# Side chains at a minibinder's interface with a BrnT family toxin

The binder covers a mixed surface on its target, a BrnT family toxin: strands bearing hydrophobic side chains, bordered by helices and loops with charged and polar ones. The binder is a helical protein of 64 residues.

Target sequence: MKIKRIDWTPDRINHIARHNISPEEVEEAAFDSPCVIQVLKQADRNPEQKIYRLLGRTSEGRYIVFIFIYEGHGVAYPVTARDMTPKERRYYLERLS

Starting binder sequence: MESLFERLFREMQEIAERYGMPRNPESFGDYAYAIGLFPRTPEDEQEARAIEEGFIEYARRRLQ

All structures and binding outcomes here are computer predictions, not measurements. Each mutant is made from and compared with the working design, the best sequence up to that point. Residues belong to the binder unless marked as the target's.

## The second helix and the loop after it

What does arginine in place of Phe38 do?

It is predicted to be advantageous and enters the working design. The loop phenylalanine lies against target Ala43, Asn46, Gln49 and Ile69, with a backbone hydrogen bond to target Arg45. Arginine keeps only the contact with target Ile69, so the contacts do not explain the gain.

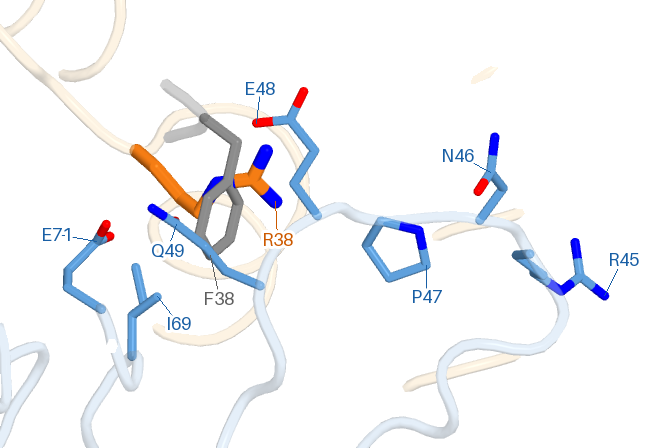
Arginine (orange) in place of Phe38 (gray), with target residues in blue, including Arg45, Gln49 and Ile69. Only one of the repeated predictions is pictured each time, with dashes for its possible hydrogen bonds; a bond that most other predictions lack is treated as absent in the text.

How does glutamine in place of Tyr33 fare?

This substitution is predicted to be severely damaging. The tyrosine, in the second helix, rests against target Arg12 and Val79, whereas glutamine offers only a hydrogen bond to that arginine. The bond probably cannot make up for the ring's broad packing surface.

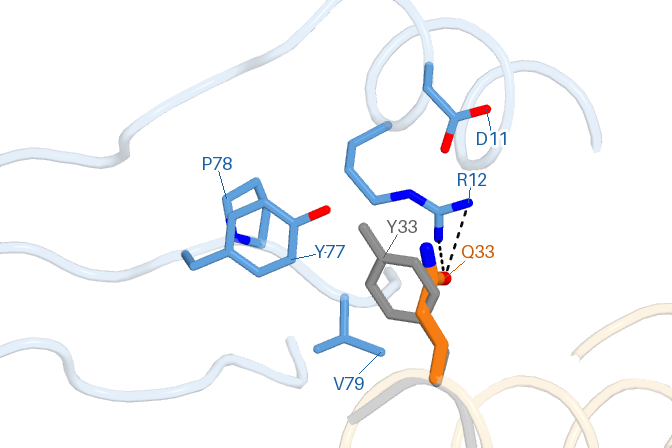
Glutamine in place of Tyr33, near target Arg12, Tyr77 and Val79.

What follows from glutamate in place of Arg40?

A damaging effect is predicted. The loop arginine only grazes target Gln49, and glutamate finds no lasting partner. The charge reversal may be unwelcome near acidic target residues, though no direct contact shows this.

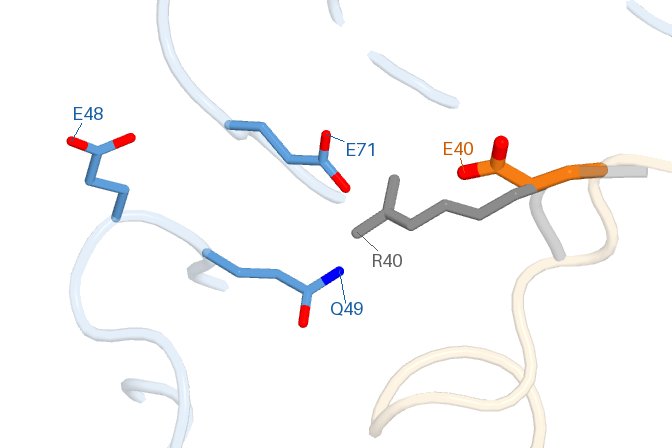
Glutamate in place of Arg40, with target Glu48, Gln49 and Glu71.

## The first helix

What is the effect of glutamine in place of Glu11?

The change is predicted to be damaging. Glutamate forms a salt bridge with target Lys41, while the similarly sized but neutral glutamine merely leans on it, suggesting that the charge matters. Elsewhere, Ala34 gains packing, but Glu26, Tyr33 and Arg38 each lose some.

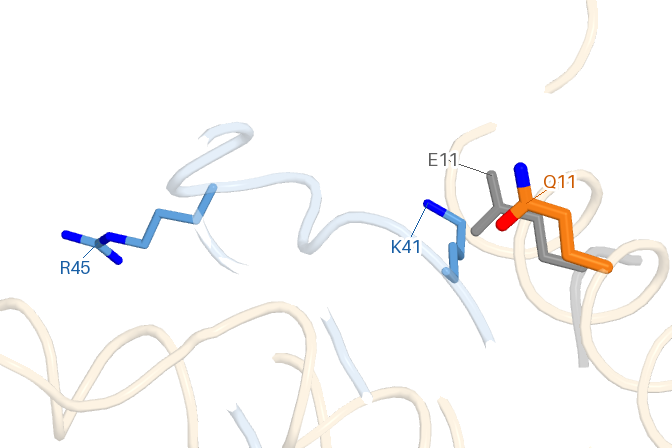
Glutamine in place of Glu11, beside target Lys41 and Arg45.

Does alanine in place of Arg10 matter?

It is predicted to be damaging, although neither residue has a stable target contact. Glu11 gains packing against target Lys41, while Glu26 and Arg38 lose theirs against target His19 and Ile69, respectively. The effect is presumably indirect.

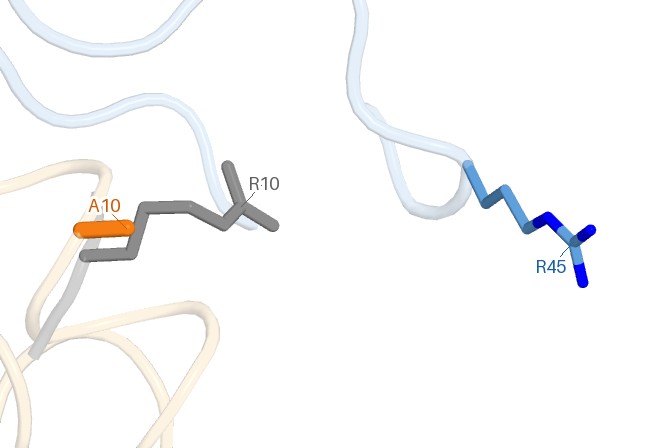
Alanine in place of Arg10, with target Arg45.

What about lysine in place of Arg7?

Lysine is predicted to be tolerated, with no real change, so Arg7 stays. The arginine has no persistent partner in the working design. Lysine forms a salt bridge with target Asp44 but also approaches the positive target Lys41, and attraction and repulsion may cancel.

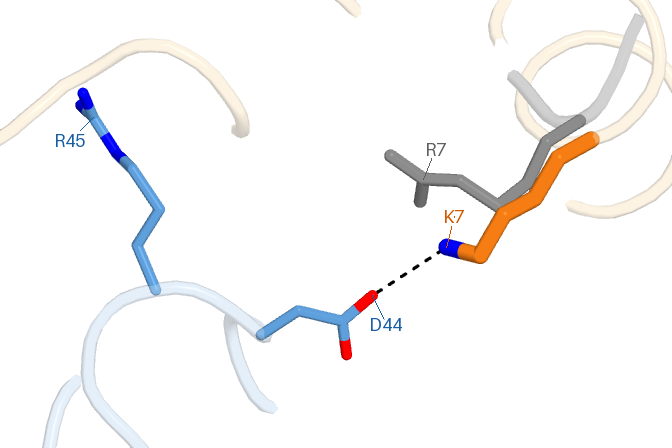
Lysine in place of Arg7, near target Asp44 and Arg45.

## The third helix and the loop before it

How do glutamate in place of Arg40 and aspartate in place of Glu45 fare together?

The pair is predicted to be damaging. Position 40 trades a faint contact with target Gln49 for one with target Arg45. Position 45, in the third helix, leaves the like-charged target Asp11 and brushes target Tyr77. Glu40 is already unfavorable alone, and the shorter acid at 45 does not rescue it.

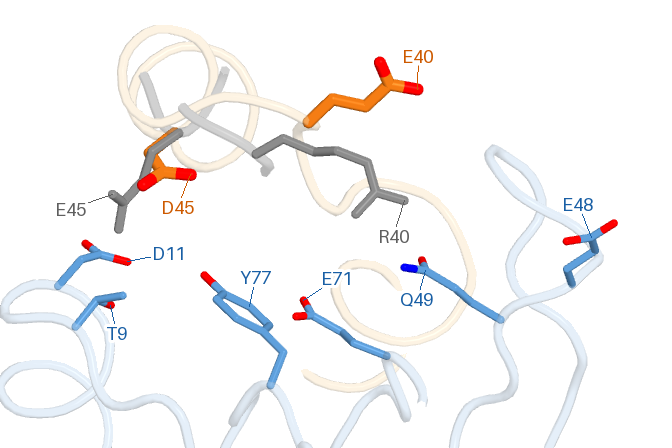
Glutamate in place of Arg40 and aspartate in place of Glu45, with target Asp11, Gln49, Glu71 and Tyr77.

What happens with tyrosine in place of Arg49?

The prediction is that it is tolerated without benefit, and Arg49 is kept. Either side chain makes only glancing contact with target Asp11 here, which may be why the exchange matters little.

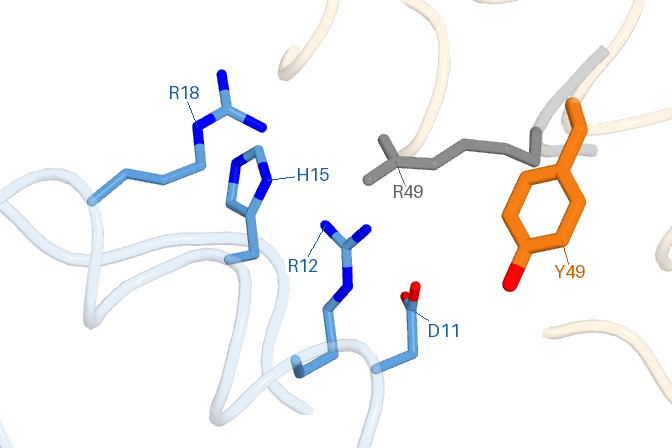
Tyrosine in place of Arg49, near target Asp11, Arg12, His15 and Arg18.

What comes of serine in place of Arg38 with glutamine in place of Glu52?

Together they are predicted to be highly damaging. Beforehand, Arg38 touches target Ile69 and Glu52 has no regular partner. The mutant cannot be placed reliably on the target, so its contacts are unknown, and neither substitution can be singled out.

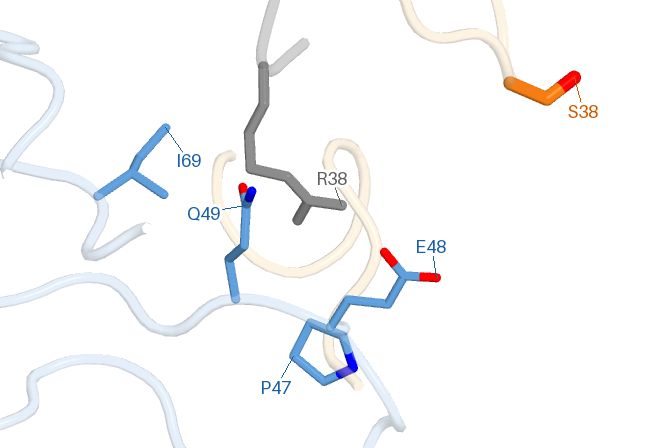
Serine in place of Arg38, overlaid on the earlier design's pose, with target Gln49 and Ile69.

## Helical positions on and off the target's strands

How does the design respond to arginine in place of Tyr19?

Severe damage to binding is predicted. This first-helix tyrosine nestles against target Gln38, Leu40 and Arg53 and makes a backbone hydrogen bond to that arginine. The mutant has no dependable bound arrangement. Losing the ring and bringing a positive charge toward target Arg53 are both plausible causes.

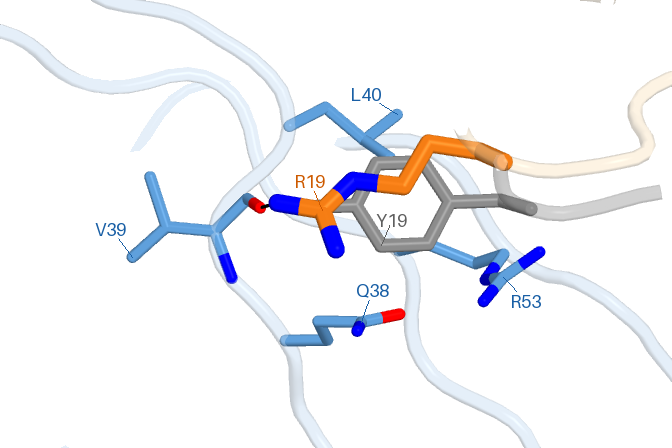
Arginine in place of Tyr19, beside target Gln38, Leu40 and Arg53.

What does serine in place of Ile35 bring?

It is predicted to be advantageous and is carried forward. The second-helix isoleucine presses on target Lys41 and Ile51, while serine just skims the latter. Arg38 leaves target Ile69, gaining a salt bridge with target Asp7 and packing against target Glu71, and Pro39 meets target Tyr77. The smaller side chain may let the adjoining loop settle differently.

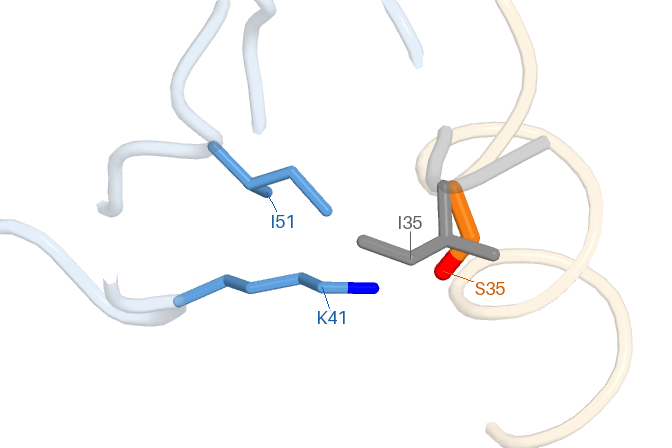
Serine in place of Ile35, with target Lys41 and Ile51.

And alanine in place of Gly54?

This mutant is predicted to be strongly damaging. Neither residue at this third-helix position holds a target contact, yet Arg38 loses its salt bridge with target Asp7 and its packing against target Tyr77. Perhaps the added methyl group disturbs the binder's own packing and shifts the loop.

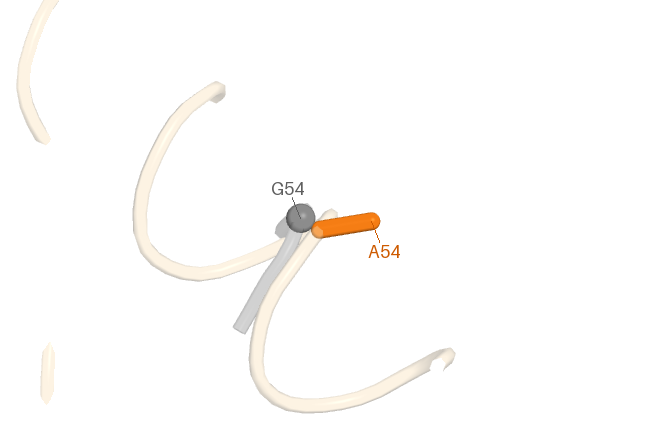
Alanine in place of Gly54, with no target residue near enough to draw.

## The loops and their flanking helices

What results from isoleucine in place of Leu37 plus leucine in place of Ile51?

The combination is predicted to be advantageous, and both join the working design. Loop position 37 gives up its contact with target Asn46, position 51 in the third helix stays off the target, and Asp30 loses a hydrogen bond to target Thr80. These contacts do not account for the gain, and neither substitution is tested alone.

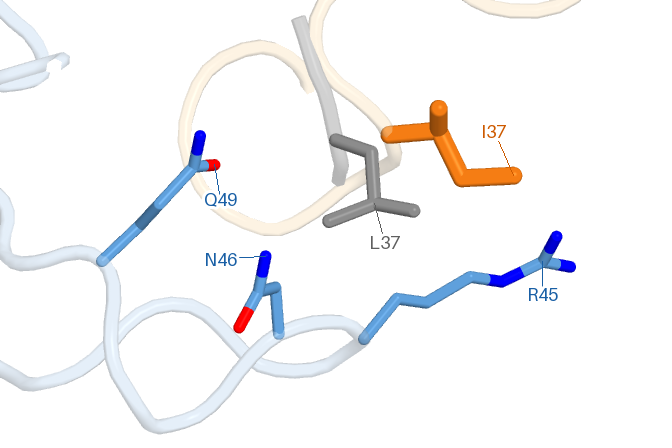
Isoleucine in place of Leu37, near target Arg45, Asn46 and Gln49.

How does methionine in place of Gly20 fare alongside asparagine in place of Asp30?

They are predicted to be very damaging, and no trustworthy complex emerges. In the working design, loop residue Gly20 makes a backbone hydrogen bond to target Thr85, while Asp30 in the second helix hydrogen-bonds to target His15 and rests on target Thr80. Methionine might strain a turn suited to glycine, or asparagine might be a poorer partner for the histidine.

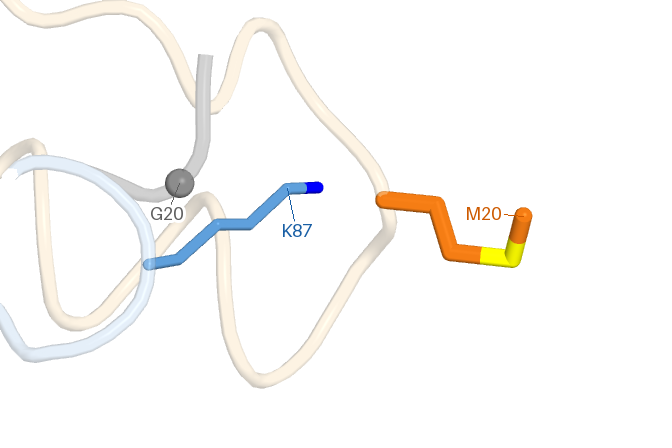
Methionine in place of Gly20, superimposed on the earlier design's pose, with target Lys87.

What does alanine in place of Glu45 do?

It is predicted to be severely damaging. The glutamate lies against target Asp11 despite their shared charge, and alanine loses that contact. Glu26 also loses its hydrogen bond to target His19, and Tyr33 its hydrogen bond and packing with target Tyr77. These losses apparently outweigh any relief from repulsion.

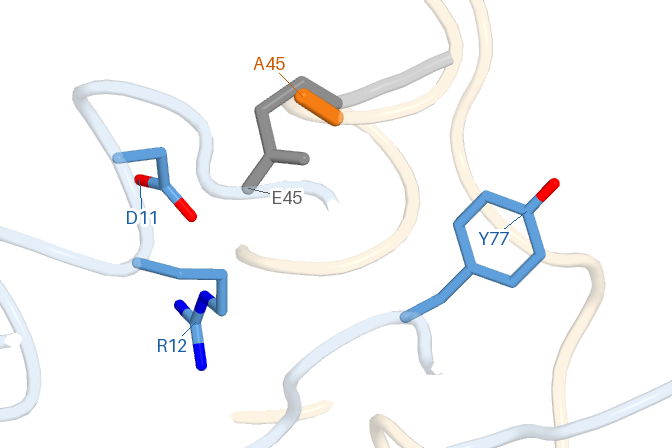
Alanine in place of Glu45, with target Asp11, Arg12 and Tyr77.

What if phenylalanine in place of Arg38 accompanies aspartate in place of Glu47?

A strongly damaging effect is predicted. Arginine now forms salt bridges with target Asp7 and Glu71, which phenylalanine cannot do, though it lies against target Gln49, Ile69 and Glu71. Arg40 takes over the bridge to target Asp7, and Ile37 replaces Pro39 against target Tyr77. Position 47 stays off the target. Losing Arg38 is the likelier cause, given the earlier single substitution there, but Asp47 may contribute.

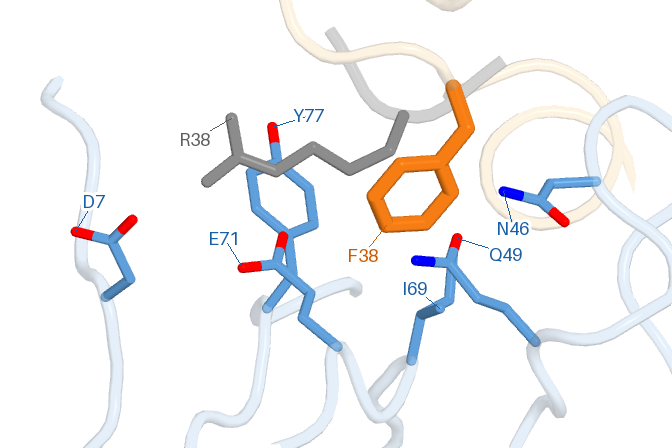
Phenylalanine in place of Arg38, among target Asp7, Ile69, Glu71 and Tyr77.

How does proline in place of Arg40 turn out?

Proline is predicted to be highly damaging. The arginine scarcely reaches target Glu71, yet the mutant has no reliable placement. Since glutamate here costs less in an earlier working design, proline's constrained backbone may be distorting the loop.

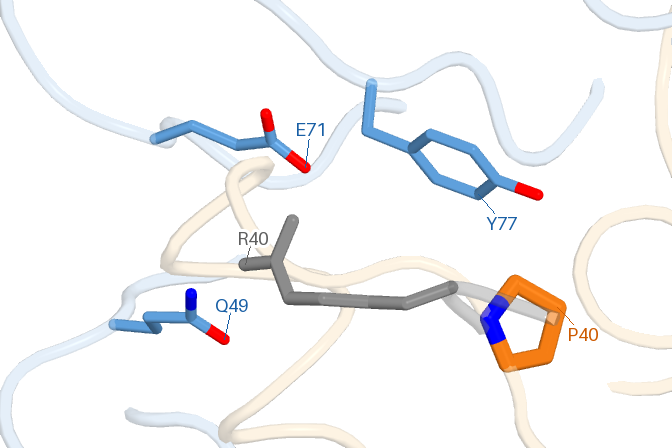
Proline in place of Arg40, laid over the earlier design's pose, with target Gln49, Glu71 and Tyr77.

What is the effect of lysine in place of Glu26 with histidine in place of Glu45?

This pair is predicted to be damaging. Position 26, in the second helix, loses a salt bridge with target Arg18 and a hydrogen bond to target His19, and position 45 parts from target Asp11. Asp30 regains its bond to target Thr80. Lysine plausibly suits the nearby target arginine poorly, but the two effects cannot be separated.

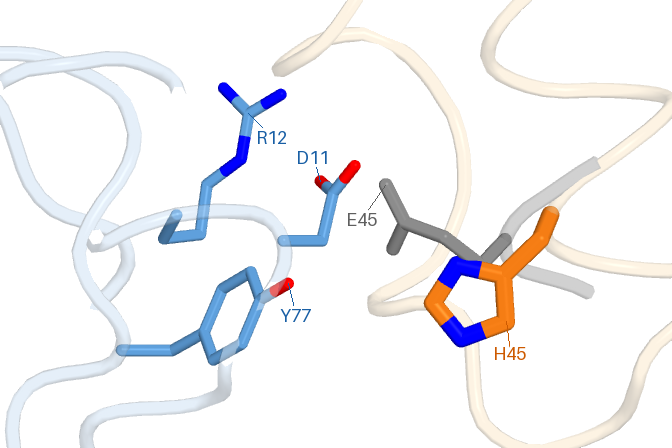
Histidine in place of Glu45, near target Asp11, Arg12 and Tyr77.

## The whole interface

The best design of the series carries Ser35, Ile37, Arg38 and Leu51, and its predicted binding is far better than that of the start.

Its sequence: MESLFERLFREMQEIAERYGMPRNPESFGDYAYASGIRPRTPEDEQEARALEEGFIEYARRRLQ

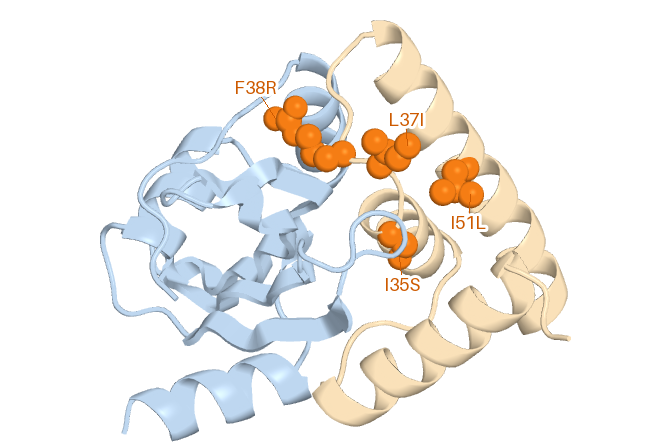
The final complex, with the target pale blue, the binder pale orange and side chains that differ from the start as orange spheres.

The predictions favor aromatic packing at two sites: Tyr19 against target Gln38, Leu40 and Arg53, and Tyr33 against target Arg12, Tyr77 and Val79. Around these they favor complementary charges, with Arg38 reaching target Asp7 and Glu71, Glu11 pairing with target Lys41 and, less certainly, Glu26 with target Arg18. They also prefer small, polar serine to isoleucine at 35, Ile37 and Leu51 as a pair, and glutamate at 45 despite its acidic neighbor on the target.

Positions 7 and 49 each accept the one alternative tried. The predictions argue against giving up either key tyrosine, changing Gly20 and Asp30 together, putting glutamate or proline at 40, or putting alanine at 10 or 54, even though these last three positions have little or no contact with the target.